Shaping an antibody Fv against a Corynebacterium DUF3806 protein

This site on the DUF3806 domain-containing protein from Corynebacterium posed a mixed chemical problem. Its helices and loops place acidic side chains beside nonpolar ones, so a binder had to cover greasy surface without leaving carboxylates stripped of water and unpaired. Every structure and outcome described here reflects a model's prediction, and none was measured at the bench.

Target sequence: MFTDIDDATRAHIDRDLAEAAVAGINGSISDIVASFEETLGEYLALDPDLQRAYPRGDTARIFGTALGDAFIREHGFQWQMLNDDYGTDLVVASPSRDMYTAPLVVVDTRFEDDETGKLTAFIAQFLGE

Starting Fv: VH: QVQLQESGPGLVKPSETLSLTCTVSGFFSSLVHWHWVRQAPGKGLEWLGVIFDRGIAIYNTPFTSRLTISVDTSKNQFSLKLSSVTAADTAVYYCARNESHAIAHWGQGTLVTVSS VL: EIVLTQSPDFQSVTPKEKVTITCRASQSSSSSVHWYQQKPDQSPKLLIKHTSQSMSGIPSRFSGSGSGTDFTLTINSLEAEDAATYYCQQKPYFPRTFGQGTKLEIK

Modelled complex:
């Protein structure tokens, strides 16, 4: 079940987008994905102690929010809360709600990969490219 | 608009520690990172290292034993300390900030001379 | 560590000529290069990021291309103000290596 985001969630999104703009990650889906793959490559090249100290949570939040916003700008998606038997997720969903993704989760999960490129592949498959 | 300005002594004696501060104007973000780059007279650019605003730093390999980069977000400053300097450390030192993983914003640079 | 080798080290050029600067990486990379211009007594200036994306305000005569280990900066009708030293830099590796530079002078 999809429900609209509340004012508090919108305020958090707006702050995340302001941080994304300062960092220059406010372009197209393709630009944001490419920038994230470089960030992930930097992370994967770090020694384990440095990876542990890396600001993964903030990084994933800001990249994920920027990616979600790019879906809105390029494909007319909307921010929604998806409520199902497994919990509640912040998603971007198409107008018909037949396409949706949780960009913060998809981005955060990439930090557990052993190579770059899986976000790029996900986006290509998700958009039918 | 982001602006960066290096400050510190222009002359350092051999074997002592070179210490510089970069003052940043503008908004900080969790995703911007702070670089030091140097250029010996008549030579090319040499990347020294980067620090994230949460204090983790990554150094170029030849400098790992002598270089410390630190950040004080409450003062909008980050700093460089290079110990045990020699004449080979004479250079213009730049502080800089990335944008979209390229080093897009550079300070004016400050010349540091290592001489007796 | 990736070593970036630029060619040529130095070139004396006539205005309106086409100039090509190459950057070769010692190992293949899945990422891109960035190109910087440094005029005498000035800080470096980012011209092109991610191999081919020109920064805002950069004249259209500048373009970048390449992939793998071989990258090129092209100036398609050199102007006198383009006399500078040009550096490539490869990402996402640490250390963030620069090429040794290519100095262009006007004849």

HC and LC denote the binder's heavy and light chains, numbered sequentially rather than by an antibody scheme. Each round made substitutions in the parent sequence, the best design up to that point.

Round 1. LC H50→N / Q53→Y changed two CDR-L2 residues: a histidine hydrogen-bonded to target E38 and a glutamine with no stable contact. Predicted binding was unchanged, and the parent sequence stayed. The asparagine kept the bond to E38, apparently an adequate substitute donor, while the tyrosine found no partner.

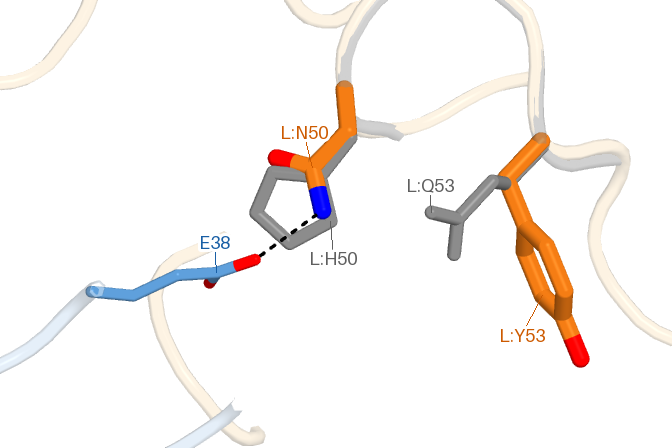
LC H50→N / Q53→Y near target E38, with the old binder overlaid on the new pose, old side chains in gray, new ones in orange and the target in blue. Only one of the repeated predictions is pictured each time, with dashes for its possible hydrogen bonds; the text counts only contacts that most of the models share.

Round 2. HC E99→L removed a CDR-H3 charge that grazed target A23 and G24. The modelled interface was about as good as before, and the substitution was not kept. Leucine settled against G24, but that small contact seemed to add little.

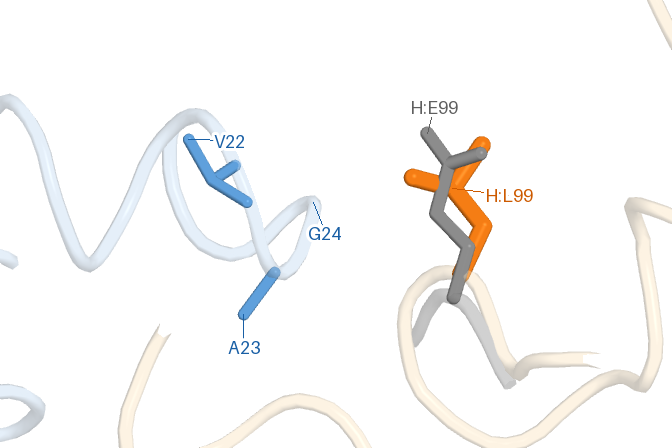
HC E99→L beside target V22, A23 and G24.

Round 3. HC L31→R / LC R96→E altered a CDR-H1 leucine nestled among target A23, I25, T59, I62 and F63, and a CDR-L3 arginine salt-bridged to target E42. Predicted binding was sharply reduced. No reliable pose emerged, so the cause is uncertain: burying a charge in a nonpolar pocket or facing E42 with another acid could each be costly.

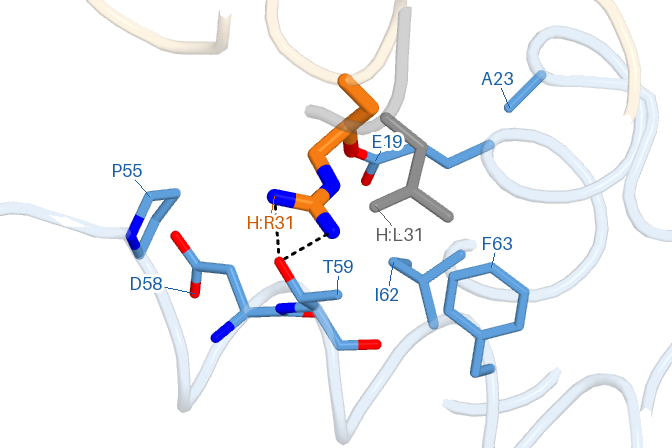
HC L31→R among target A23, T59, I62 and F63.

Round 4. LC S32→K replaced a CDR-L1 serine that brushed target E38. By the model, the design was about as likely to bind, and the parent sequence stood. Lysine made no lasting contact despite the nearby acid, and LC H50 lost its hydrogen bond to E38, suggesting that this bond was dispensable.

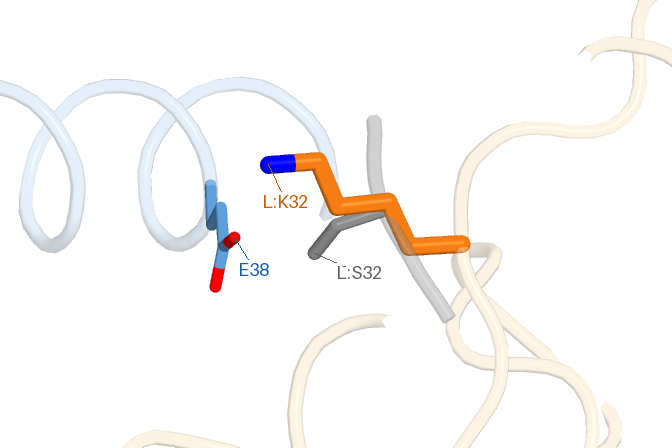
LC S32→K near target E38.

Round 5. HC L31→Y / R54→I changed the pocket leucine and a CDR-H2 arginine salt-bridged to target D58. The pair was predicted to diminish binding greatly. The binder could not be placed with confidence; tyrosine may have been too bulky for the pocket, and isoleucine cannot form a salt bridge.

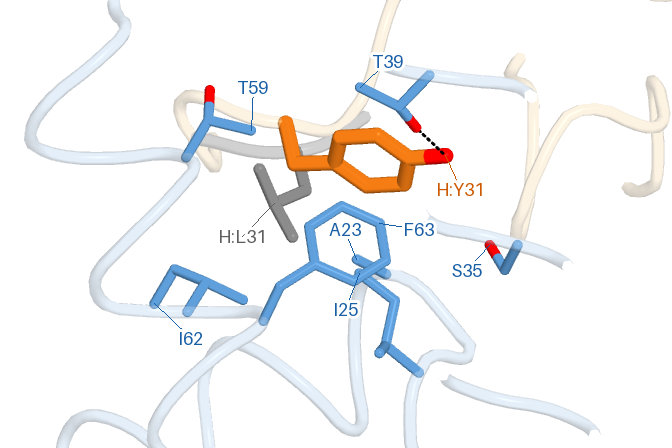
HC L31→Y among target A23, I25, T59, I62 and F63.

Round 6. HC S100→N / LC S30→D replaced a CDR-H3 serine, whose backbone hydrogen-bonded to that of target A23, and a CDR-L1 serine without a steady partner. Predicted binding improved, and both substitutions entered the parent sequence. Asparagine kept the backbone bond, rested against target I25 and hydrogen-bonded to target S35. Its longer reach was a plausible cause, although the aspartate, which made no stable contact, was not tested separately.

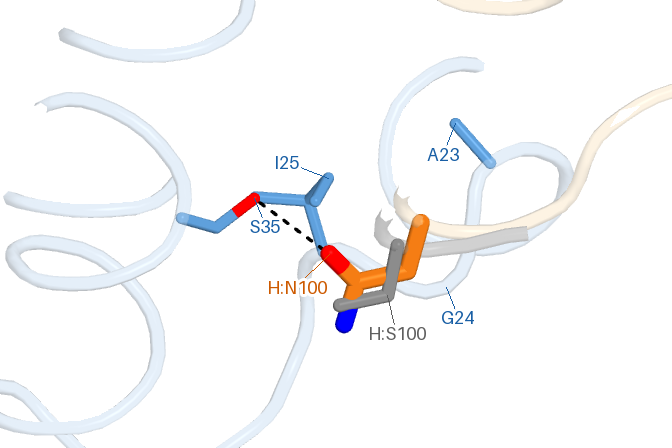
HC S100→N with target A23, G24, I25 and S35.

Round 7. HC S29→H / H101→N altered two polar contacts. The CDR-H1 serine bonded to the backbone of target E19 and touched V22, while the CDR-H3 histidine bonded to target S35 and T39 and lay against E38. The model judged this design far less likely to bind and gave no dependable pose. Crowding at HC 29 or shorter reach at HC 101 might have been responsible.

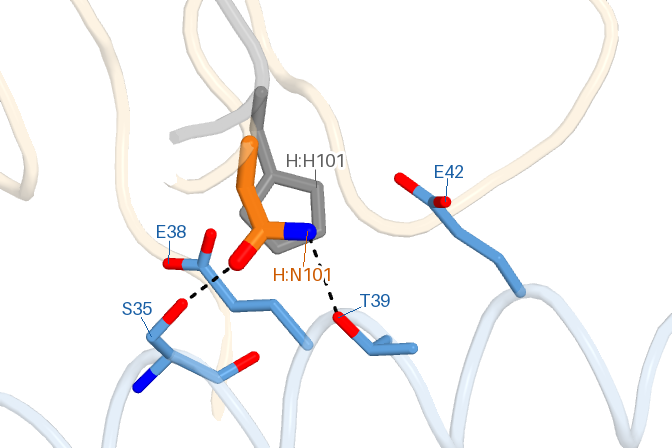
HC H101→N with target S35, E38, T39 and E42.

Round 8. HC F28→L / S29→P changed a phenylalanine that skimmed target E19 and the serine bonded to that residue's backbone. The modelled interface deteriorated. Leucine made no steady contact, and proline, which cannot donate a hydrogen bond, touched only target V22. Contacts with target D58 and I25 were lost elsewhere, perhaps because CDR-H1 shifted.

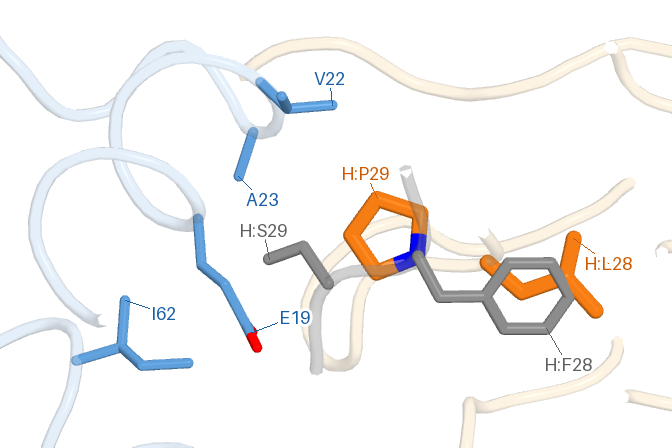
HC F28→L / S29→P near target E19, V22, A23 and I62.

Round 9. HC V32→L lengthened a CDR-H1 side chain lying against target V22 and A23. This was predicted to boost binding and was carried forward. Leucine touched the same two residues, so the gain may have come from a snugger fit on this small nonpolar patch.

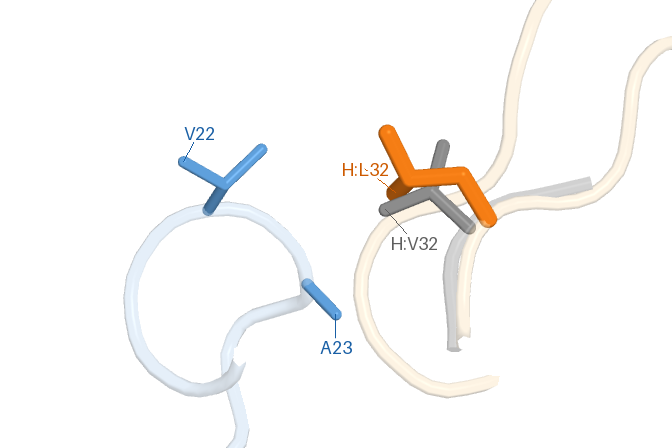
HC V32→L against target V22 and A23.

Round 10. HC L32→F put an aromatic ring where the leucine met target V22 and A23. Predicted binding fell steeply. The ring still touched both, but HC S29 lost its bond to the target E19 backbone and HC N100 left target I25. The patch apparently had a size optimum, with phenylalanine large enough to disturb neighbouring contacts.

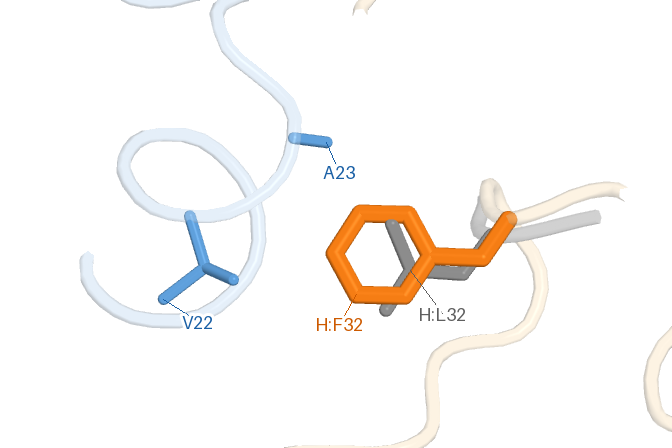
HC L32→F against target V22 and A23.

Round 11. HC I58→V / LC H50→L changed two light contacts, the CDR-H2 isoleucine's with target L46 and L50 and the histidine's with target E38. By the model, binding became less likely. Valine stayed marginal, while leucine pressed against E38. A nonpolar group may suit that acid less than histidine or asparagine did, but contacts also shifted elsewhere and neither substitution was isolated.

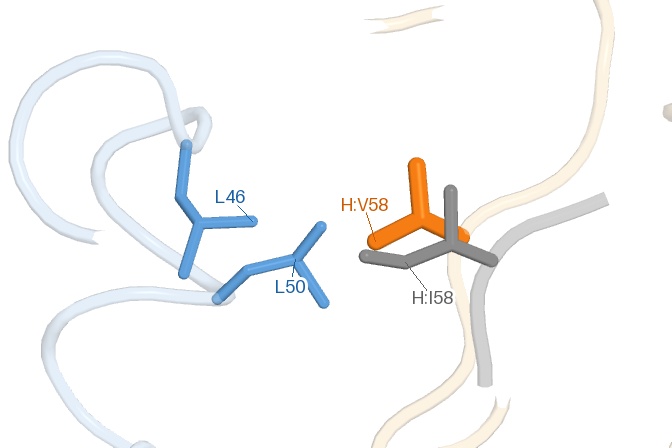
HC I58→V near target L46 and L50.

Round 12. HC R54→M replaced the arginine that lay along target P55 and paired with D58. The modelled interface deteriorated badly. Methionine held neither contact, and HC S30 also lost its hydrogen bond to D58. A long side chain without positive charge seemed insufficient here.

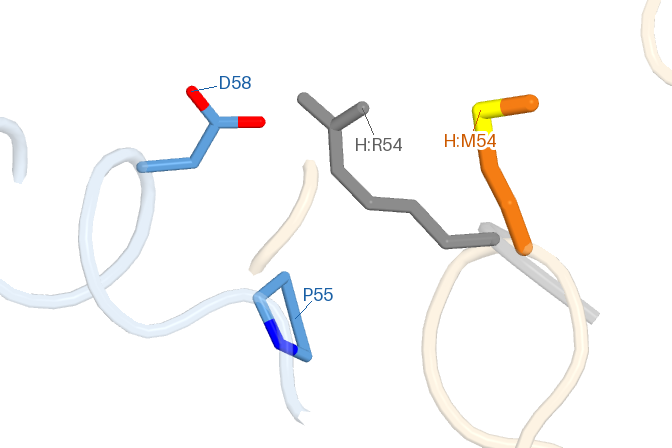
HC R54→M near target P55 and D58.

Round 13. HC G55→D / A104→L enlarged residues in CDR-H2 and CDR-H3 that had no stable target contact. Predicted binding was greatly reduced. Neither new residue engaged the target, so direct contacts did not explain the result. Several CDR-H1 contacts changed, hinting at an indirect effect on loop shape.

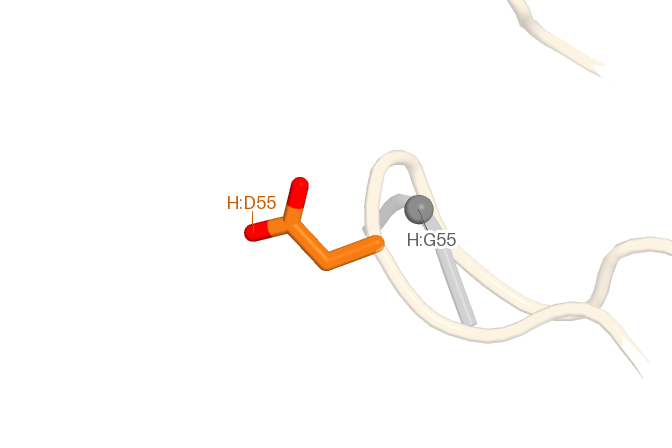
HC G55→D, with no target residue close enough to be drawn.

Round 14. HC D53→G / LC F94→L changed a CDR-H2 aspartate without a steady partner and a CDR-L3 phenylalanine resting on target E42. The pair was predicted to diminish binding. Glycine only grazed target P55, leucine lost E42, and HC L31 slipped from target A23 and F63. Either a looser loop or the missing ring could have contributed.

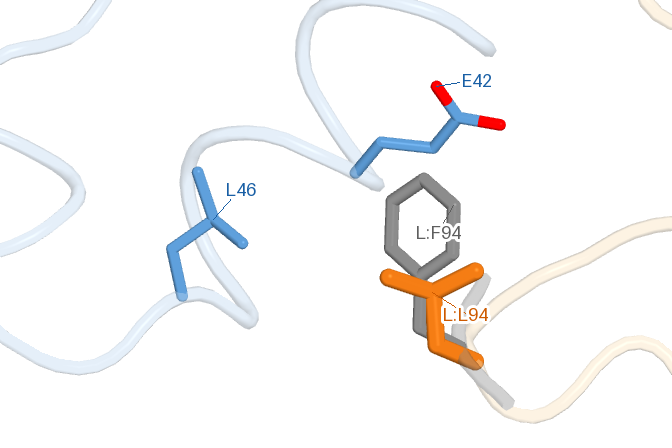
LC F94→L near target E42 and L46.

Round 15. HC R54→K / LC F94→L exchanged the arginine at target P55 and D58 for another cation and again removed the ring at target E42. Predicted binding was reduced. Lysine kept both contacts, salt bridge included, whereas leucine again lost E42. That pointed toward the missing ring without clearing lysine.

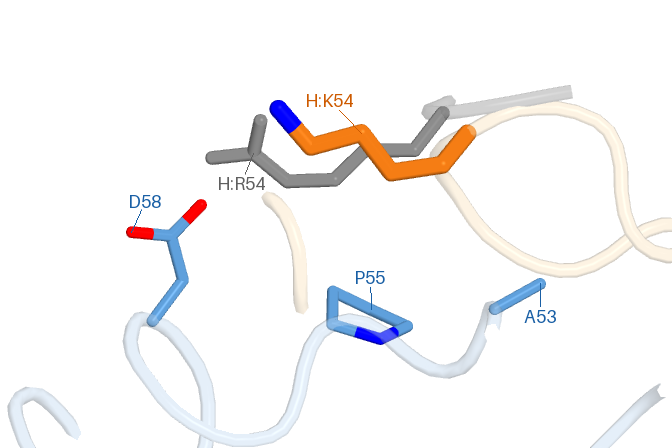
HC R54→K with target A53, P55 and D58.

Round 16. LC Y93→G / F94→L removed adjacent CDR-L3 rings, the tyrosine covering target G41, E42 and A45 and the phenylalanine touching E42. The design was much less likely to bind, by the model. Neither replacement held on to the target. The drop exceeded those in the other rounds with LC F94→L, suggesting a further cost from losing tyrosine or introducing flexible glycine.

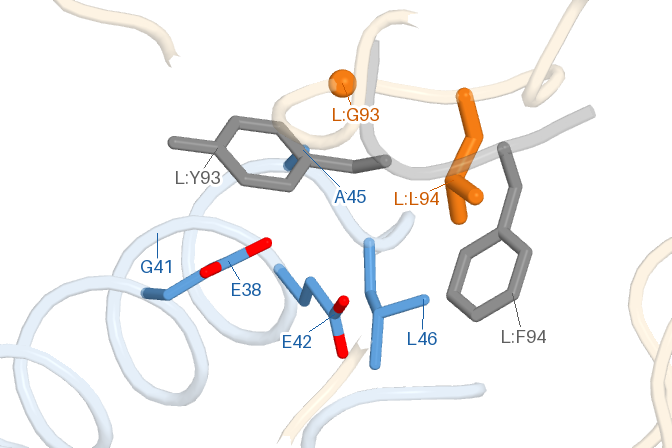
LC Y93→G / F94→L near target E38, G41, E42, A45 and L46.

Round 17. HC F27→V / N100→S shrank a CDR-H1 phenylalanine that no longer had a steady contact and reverted the asparagine at target A23, I25 and S35. The modelled interface deteriorated severely. Valine reached target V22, but serine kept only the backbone bond to A23. This fit a useful role for asparagine, though the valine may have shared the blame.

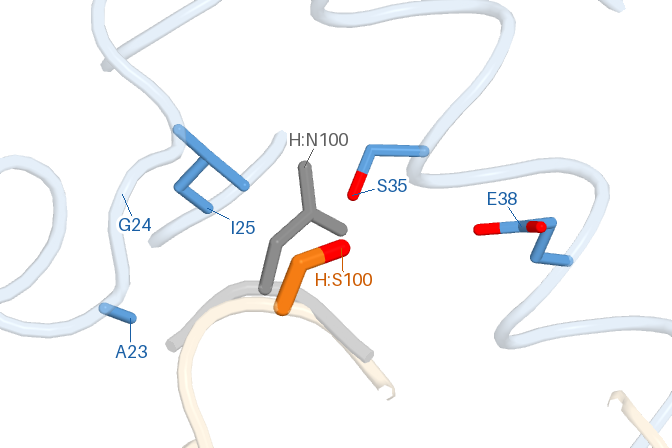
HC N100→S with target A23, G24, I25, S35 and E38.

The best design was the parent sequence established in round 9, carrying HC V32→L / HC S100→N / LC S30→D. Its predicted binding was much improved over the start, and its interface was modelled with moderate confidence.

Final Fv: VH: QVQLQESGPGLVKPSETLSLTCTVSGFFSSLLHWHWVRQAPGKGLEWLGVIFDRGIAIYNTPFTSRLTISVDTSKNQFSLKLSSVTAADTAVYYCARNENHAIAHWGQGTLVTVSS VL: EIVLTQSPDFQSVTPKEKVTITCRASQSSDSSVHWYQQKPDQSPKLLIKHTSQSMSGIPSRFSGSGSGTDFTLTINSLEAEDAATYYCQQKPYFPRTFGQGTKLEIK

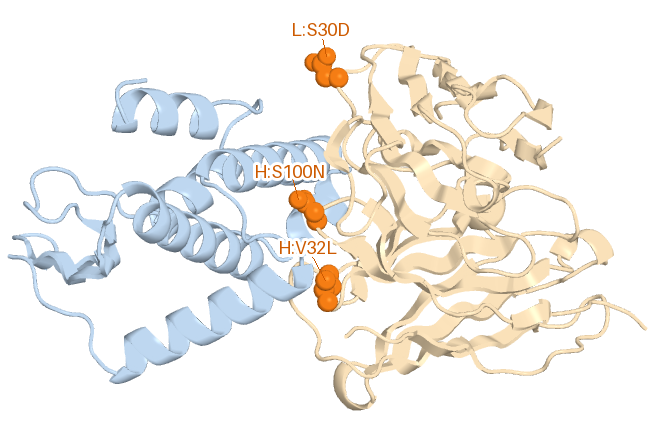
The final complex, with the target in pale blue, the binder in pale orange and side chains that differ from the start as orange spheres.

For this target, the predictions favored medium-sized aliphatic side chains on the nonpolar surface: leucine at HC 31 in the pocket formed by target A23, I25, T59, I62 and F63, and leucine at HC 32 against target V22 and A23. They favored cations opposite the acids, most clearly HC R54 at target D58, with LC K91 and R96 facing target E38 and E42. The preferred design also placed hydrogen-bonding residues at HC 29, 100 and 101 and aromatic rings at LC 93 and 94, although that evidence came from paired substitutions.

The clearest things to avoid were an aromatic ring at HC 32 and loss of the charge at HC 54. Paired substitutions also argued against charge or bulk at HC 31, an acid at LC 96, and assuming that small loop residues without target contacts can be freely enlarged.